Scientist: The target is FlgA from Sphingomonadales, a protein that helps build the P-ring of the flagellar basal body. The site is a stretch of strands and loops near its C-terminus.

Target sequence: MNMVRSLFAALLLNSLPTVALADSIEDLDRLDNRIEVLTGVSPGHPGGAITPLDRRLKLAACPQPATIEWAGSDALAVRCPAVGWRLRVGIAPVAASQGKAMLSVHRGDTVEVSVVGDTFDVTATGIALDDGAEGSSIRLKIGATGTQTSAIVTGPGMVSLSR

Starting binder, a 69-residue minibinder: SEAENERIIEAKLPELREMLGLIIGPDYEPVVNKVREAMREMFRRKESVRTLLIEHGGLLLPIIIRIAQ

Modelled complex:
């Protein structure tokens, strides 16, 4: 007399492994956010990631949050040891290569020229003769007569003359 | 008094001439004359503007001059 112990045999071969472990892909938007939090700077700005992660990347989802660590001064290493992927994310330099990439004024631009005094604020339109980042001095032409002078770049399309 | 107003206005014009010289060059006096008249009108309309200018050396809202062309 044998209870149908075939329940043993139907047991379990198939039930555990199908939890579809690594079916999902890593969320690149979340990785971009974590990178931005770590650097404190949005992608494309000095000190941040040069670009957001390439959206064509298909990385297996990391079972634990991927590690993000500095790799020298110019990159981050994003790694998932459990699955075995890693990325190198380039970080835009802050000092030496920033000046040209951060130009607030380009040669030939129409700029607003201002002189600020105690009682008066005088403004005019001019044409930049040099490229310049904020804080730099550029030459410009003011008015129809083309009077040339120098001014300090104060922001996008804006310059200030010193009294 | 109107004479006192003129004295105060004239005391501010050297600054204006310097600033306009940087922007439009030496032919600035026509603009100075327009600004002088505007300041006279401001003082006629509002004595508090004159008081602020004397006591604080400037205005809360500066006189804004935009050079056309």
């Amino acid at each position: 007399m044998n209870m149908v112990r075939s329940l043993f045999a139907a047991l379990l071969l198939n039930s555990l492994p199908t939890v579809a472990l690594a079916d999902s892909i890593e969320d690149l938007d979340r990785l971009d956010n974590r990178i931005e939090v770590l650097t404190g700077v949005s992608p494309g700005h000095p000190g941040g990631a040069i670009t957001p992660l390439d959206r064509r990347l298909k990385l297996a989802a990391c079972p634990q949050p991927a590690t993000i660590e500095w790799a020298g001064s110019d990159a981050l290493a994003v790694r998932c040891p459990a699955v075995g992927w890693r990325l190198r994310v380039g970080i835009a330099p802050v000092a030496a290569s920033q000046g040209k990439a951060m130009l607030s004024v380009h040669r030939g631009d129409t700029v607003e020229v201002s002189v600020v005094g105690d009682t008066f604020d005088v403004t005019a339109t001019g044409i930049a003769l040099d490229d310049g980042a904020e804080g730099s001095s550029i030459r410009l032409k003011i008015g129809a007569t083309g009077t040339q002078t120098s001014a300090i770049v104060t922001g996008p399309g804006m310059v200030s003359l010193s009294r | 008094s109107e004479a006192e107003n003129e004295r105060i206005i004239e005391a501010k014009l050297p600054e204006l001439r310097e600033m306009l010289g940087l922007i439009i060059g030496p032919d600035y006096e026509p603009v100075v004359n327009k600004v002088r008249e505007a300041m006279r009108e401001m003082f006629r309309r509002k004595e508090s503007v004159r008081t602020l200018l004397i006591e604080h050396g400037g205005l809360l809202l500066p006189i804004i001059i935009r050079i056309a062309q």

How do they meet?

Colleague: All structures and changes in binding here are predictions, not measurements. The binder's first helix lies against the target's Val115, Phe120 and Val122, while its second strand pairs with the target backbone from Thr119 to Thr123. Residues we number above 100 are the target's, and the rest are the binder's.

Scientist: So if the first trial introduces p.Leu61Ser/p.Arg66Leu in that strand, does predicted binding go down?

Colleague: No, it goes up, making this the best design so far. Ser61 hydrogen-bonds to the Thr123 backbone, where leucine had no steady contact. Position 66 trades a salt bridge with Glu112 for a backbone bond to Thr119, previously Ile63's partner, so the strand seems to slide. Helix residue Leu22 also reaches Ile142, Thr145 and Thr147. Neither edit can be credited alone.

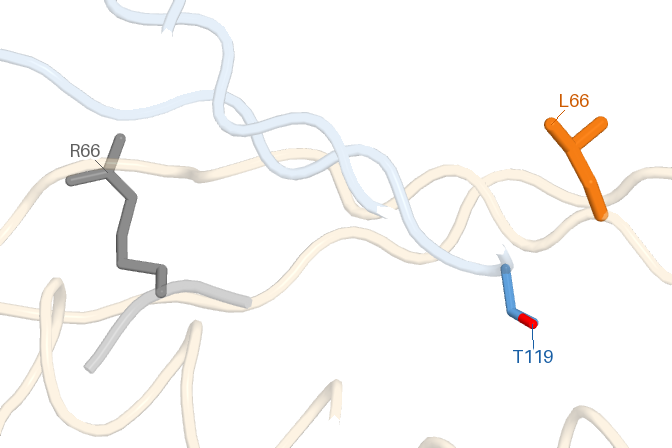
The p.Arg66Leu edit beside target Thr119, with the old binder laid onto the new pose, the old side chain gray, the new one orange and target residues blue. The close-ups each come from a single predicted structure, whose polar contacts are dashed; only those that persist from model to model count as bonds in the text.

Scientist: Briefly, what is the expected effect of p.Leu22Tyr/p.Pro62Leu?

Colleague: It is expected to diminish binding sharply. Leu22 lay against Ile142 and Thr147, and Pro62 against Thr123. Larger side chains may crowd these spots, but the variant has no reliable placement, so the cause is uncertain.

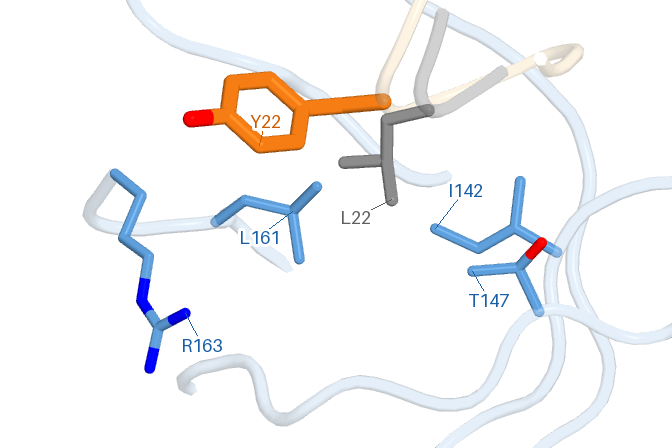
The p.Leu22Tyr edit with target Ile142, Thr147, Leu161 and Arg163.

Scientist: Is p.Thr51Glu, in the first strand, predicted to bind more strongly?

Colleague: No, it appears to bind more weakly. Neither side chain steadily touches the target, yet the binder shifts, and Lys12 loses its hydrogen bond to Thr119. Any effect is presumably indirect.

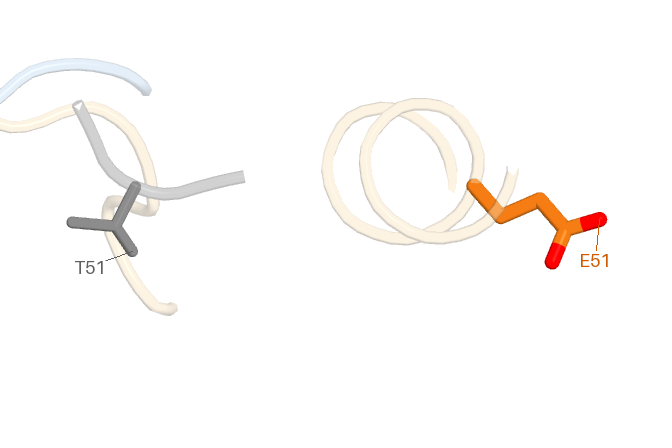
The p.Thr51Glu edit, old binder laid onto the new pose, with no target residue close enough to draw.

Scientist: Does p.Val35Ile, in the second helix, favour or disfavour predicted binding?

Colleague: It does neither, and is not kept. Both side chains rest on Phe120, so an extra methyl group seems to fit without adding much.

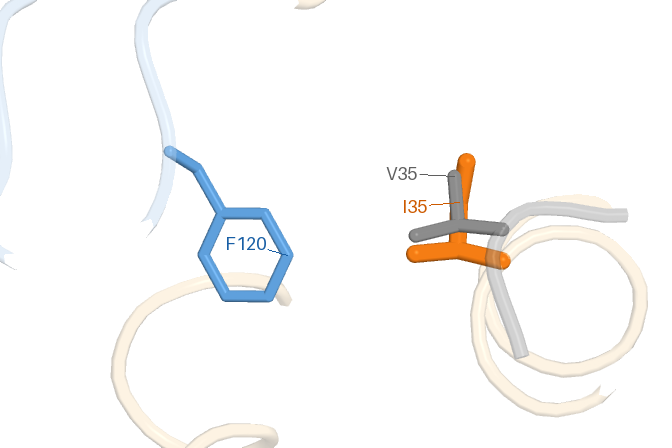
The p.Val35Ile edit beside target Phe120.

Scientist: If I introduce p.Glu18Trp/p.Pro62Phe, does predicted binding go down?

Colleague: Yes, it drops steeply. On the first helix, Trp18 replaces a salt bridge to Arg163 with packing against Arg163 and Val115. Position 62 leaves Thr123 to pair with Thr119 and Asp121, its new ring against Phe120. The strand appears to slip, though either edit could be responsible.

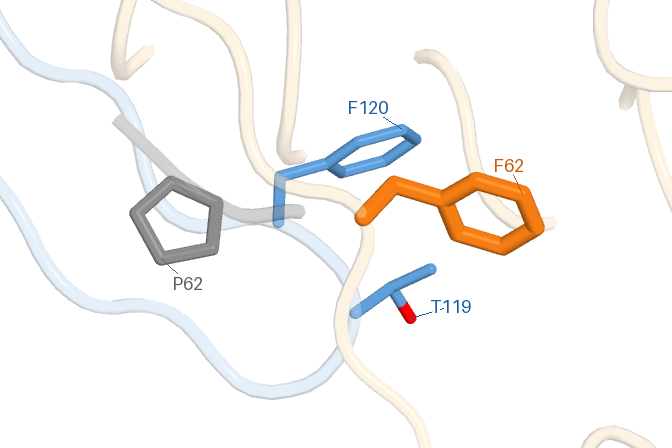
The p.Pro62Phe edit with target Thr119 and Phe120, old binder laid onto the new pose.

Scientist: What should I expect from p.Lys12Asn, in the first helix?

Colleague: Much weaker predicted binding. Lysine hydrogen-bonded to Thr119 and lay along both it and Phe120. Asparagine keeps only Phe120, bonding to its backbone, and Glu15 loses its packing on that residue. Lysine's reach probably helps cover this loop.

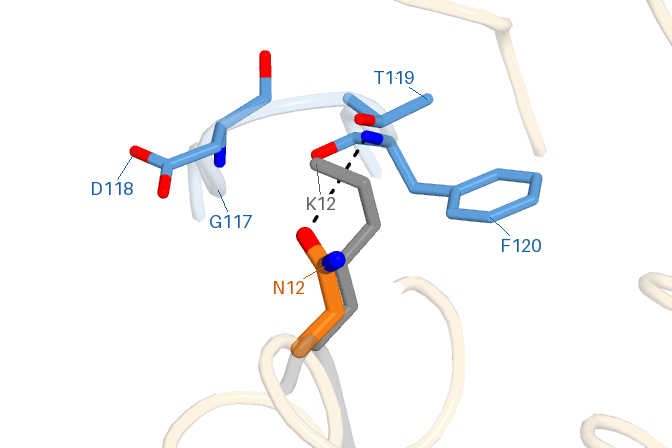
The p.Lys12Asn edit with target Gly117 through Phe120, old binder laid onto the new pose.

Scientist: Is p.Glu18Tyr predicted to bind more strongly?

Colleague: No, it appears far weaker. Tyrosine swaps the Arg163 salt bridge for packing and a bond to that residue's backbone, while Met19 loses touch with Arg163. Together with the tryptophan trial, this suggests that a bulky ring suits position 18 poorly.

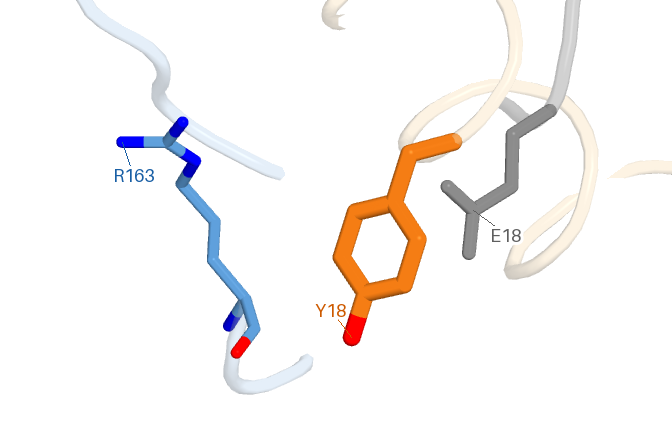
The p.Glu18Tyr edit beside target Arg163.

Scientist: Comment on whether p.Leu22Asp/p.Ile23Thr favours or disfavours binding.

Colleague: It strongly disfavours predicted binding, leaving no trustworthy pose. Ile23 covered Val115, Val122 and Ala124, with Leu22 on Ile142 beside it. Smaller, polar side chains probably cover this greasy surface badly, but the edits cannot be separated.

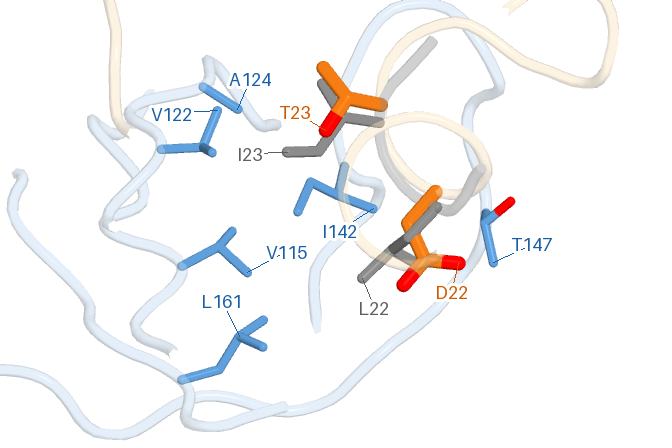
The p.Leu22Asp/p.Ile23Thr variant laid onto the earlier pose, with target Val115, Val122, Ala124, Ile142, Thr147 and Leu161.

Scientist: With p.Met19Gln, in the same helix, does predicted binding go down?

Colleague: Yes, it falls a long way. Methionine nestled among Val115, Phe120, Val122 and Arg163. Glutamine is similar in length, but its amide may be costly to bury there. That is tentative, as no dependable pose emerges.

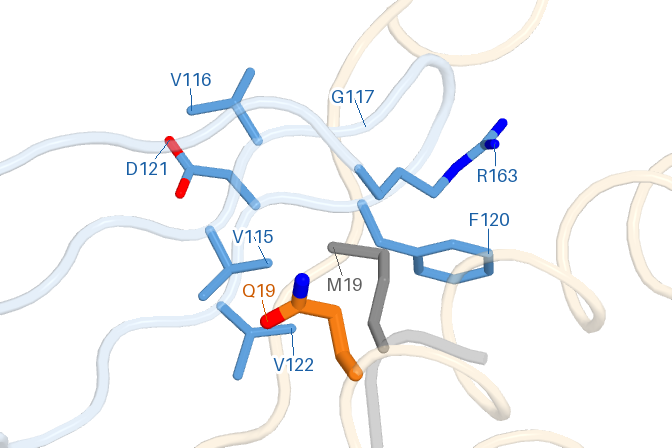
The p.Met19Gln variant laid onto the earlier pose, with target residues including Val115, Phe120, Val122 and Arg163.

Scientist: In short, what is the expected effect of p.Met19His/p.Ser61Gln?

Colleague: Essentially none, so it is not carried forward. In a shifted pose, His19 retains packing on Val115, Phe120 and Val122 and hydrogen-bonds to the Phe120 backbone. Gln61 gives up the Thr123 bond and only grazes Thr125. Some polarity at 19 may be tolerable when the side chain packs and finds a partner.

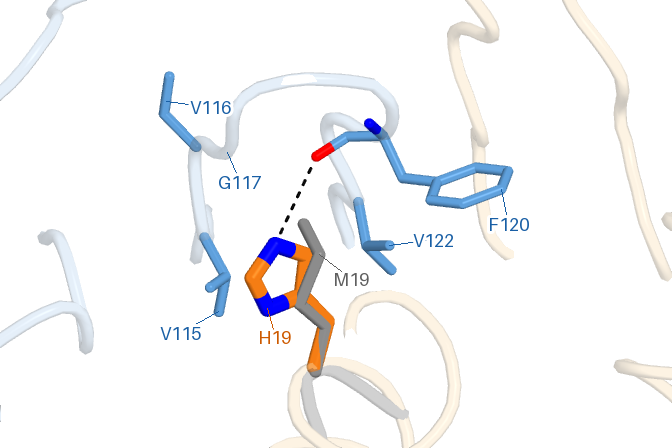
The p.Met19His edit with target residues including Val115, Phe120 and Val122, old binder laid onto the new pose.

Scientist: Is p.Pro62Arg predicted to bind more strongly?

Colleague: Yes, and it becomes the best design so far. Arginine keeps proline's backbone pairing with Thr123, adds another hydrogen bond to it and forms a salt bridge with Glu112. A long, positive side chain seems well matched to this polar spot. The gain comes despite Glu18 losing its Arg163 bridge and Leu22 leaving Ile142, so those contacts look dispensable.

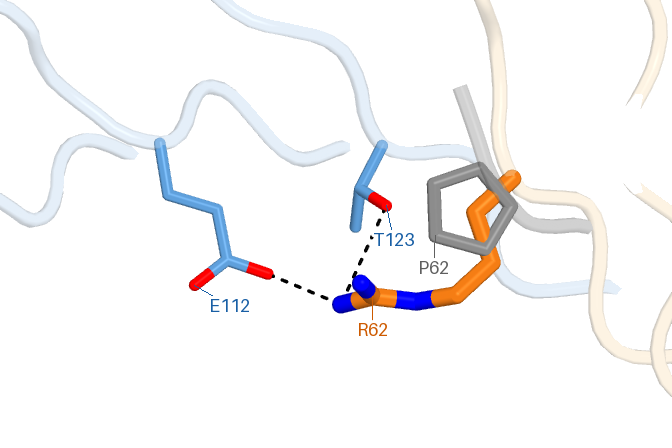
The p.Pro62Arg edit with target Glu112 and Thr123.

Scientist: Does p.Leu66Arg, restoring the original residue, favour or disfavour predicted binding?

Colleague: Neither, so leucine stays. Arginine preserves the Thr119 backbone bond and adds a salt bridge to Asp121 and bonds to the Gly117 and Asp118 backbone. These may be exposed enough that water serves equally well.

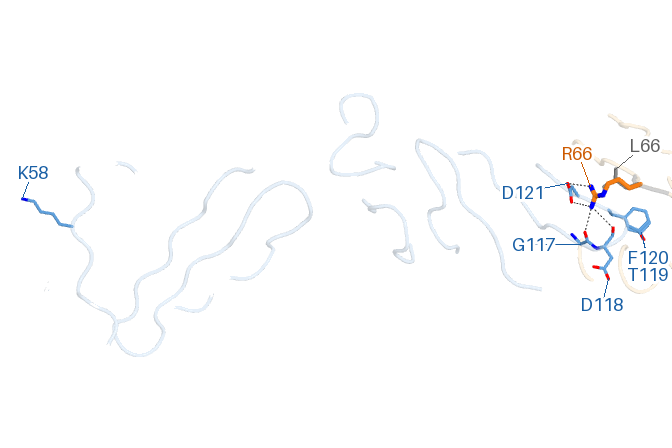
The p.Leu66Arg edit with target residues including Gly117, Asp118, Thr119 and Asp121.

Scientist: If I put p.Gly57Glu in the loop before that strand, does predicted binding go down?

Colleague: No, it holds steady, and the edit is dropped. Neither residue has a lasting target contact. The bridge from Glu18 to Arg163 returns without evident benefit.

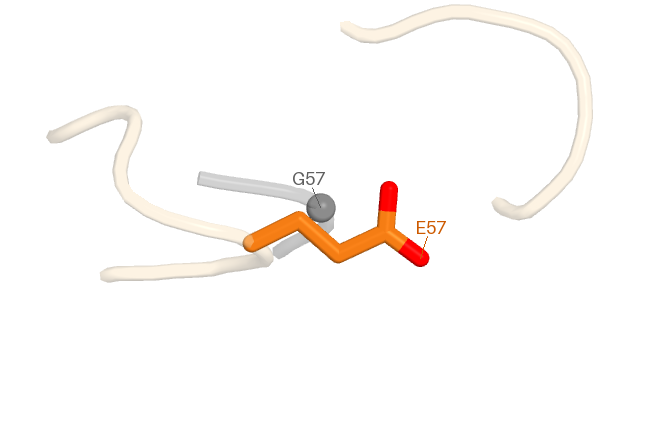
The p.Gly57Glu edit, with no target residue close enough to draw.

Scientist: What is the expected effect of p.Met19Ile?

Colleague: It is expected to diminish binding greatly. Isoleucine keeps Val115 and Val122 and touches Arg163, but loses Val116, Gly117 and Phe120 as the pose shifts. Hydrophobicity alone seems insufficient: this shorter, branched side chain misses the Phe120 contact that methionine and histidine both make.

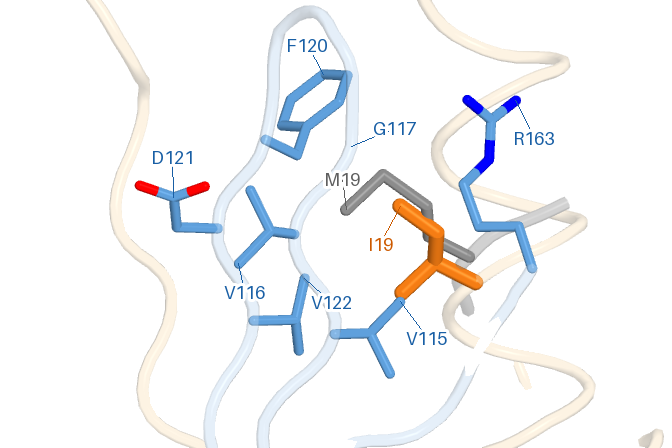
The p.Met19Ile edit with target residues including Val115, Phe120, Val122 and Arg163.

Scientist: Is p.Lys46Gly/p.Leu66Arg predicted to bind more strongly?

Colleague: No, it appears comparable. Loop position 46 makes no steady target contact either way, and Arg66 again bridges to Asp121 without a net gain.

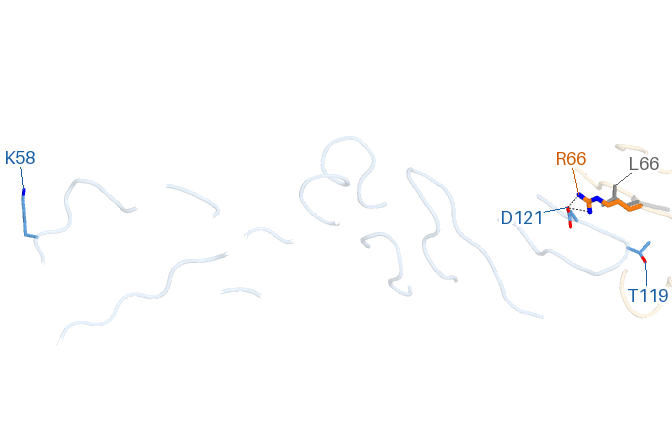
The p.Leu66Arg edit with target Lys58, Thr119 and Asp121.

Scientist: Does p.Tyr28Pro/p.Leu66Arg favour or disfavour predicted binding?

Colleague: It does neither. Position 28, in the second helix, stays off the interface as tyrosine or proline, while Arg66 holds Thr119 and Asp121 as before.

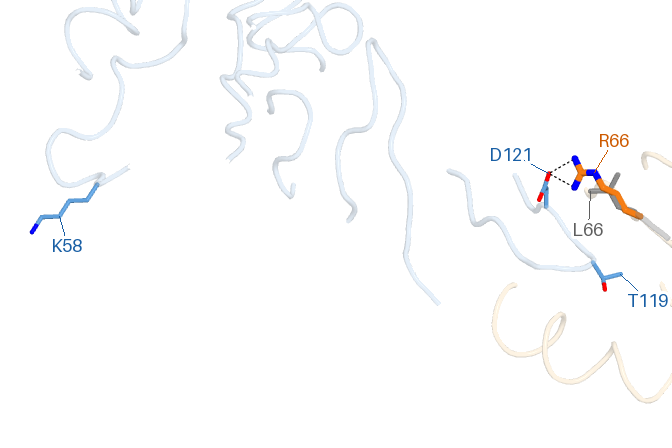
The p.Leu66Arg edit beside target Lys58, Thr119 and Asp121.

Scientist: And with p.Val49Glu/p.Leu66Arg, does predicted binding go down?

Colleague: No, it holds steady. Position 49, in the first strand, has no consistent target contact before or after. Arg66 reaches Asp121 and the Gly117 backbone, again to no advantage. None of these Arg66 variants is kept.

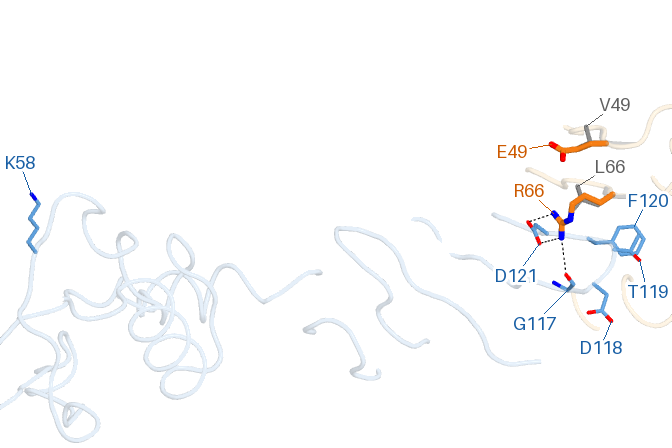
The p.Val49Glu/p.Leu66Arg edits with target residues including Gly117, Thr119 and Asp121.

Scientist: Briefly, what is the expected effect of p.Lys46Gly/p.Ser61Leu?

Colleague: It is expected to diminish binding sharply. Gly46 remains off the interface. Ser61 brushed Thr123 and Ala124, whereas Leu61 pairs with Thr119 and Asp121 and leans on Phe120, displacing the strand. Since Gly46 was tolerated alongside Arg66, leucine is the likelier cause, perhaps because it draws the strand toward Phe120.

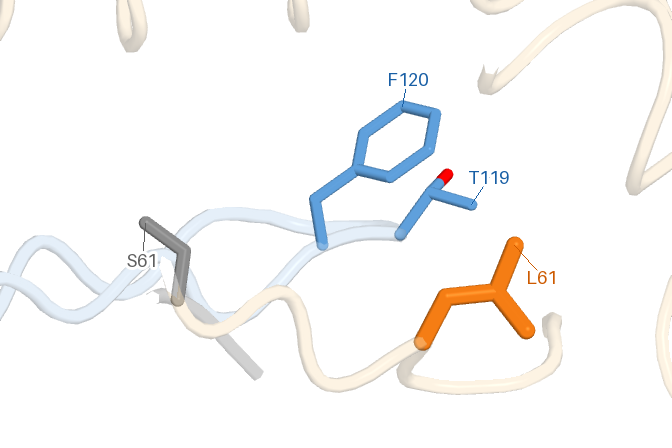
The p.Ser61Leu edit with target Thr119 and Phe120, old binder laid onto the new pose.

Scientist: Which design is best overall?

Colleague: The one carrying p.Leu61Ser/p.Pro62Arg/p.Arg66Leu. It is predicted to bind far better than the start, with a confidently modelled interface.

Final sequence: SEAENERIIEAKLPELREMLGLIIGPDYEPVVNKVREAMREMFRRKESVRTLLIEHGGLLSRIIILIAQ

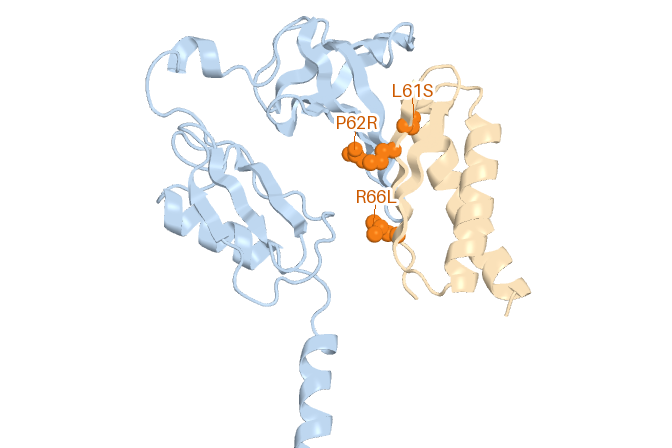
The final complex, with the target pale blue, the binder pale orange and side chains that differ from the start as orange spheres.

Scientist: So what does this target want from a binder?

Colleague: The predictions favour hydrophobic cover over its Val115, Phe120 and Val122, supplied by the binder's Leu16, Met19, Leu20 and Ile23, with Val35, Met39, Ile63 and Ile65 assisting. Position 19 does best with a side chain that reaches Phe120, and position 12 with long lysine beside the Thr119 loop.

They also favour a strand pairing binder positions 62, 64 and 66 with target Thr123, Asp121 and Thr119. Arginine at 62 can reach Glu112, a polar residue seems preferable at 61, and either leucine or arginine serves at 66.

They argue against aromatic rings at 18, glutamine or isoleucine at 19, asparagine at 12, glutamate at 51 and probably leucine at 61. Less certainly, since the evidence comes from paired edits, they discourage making 22 and 23 polar or placing a large hydrophobic residue at 62.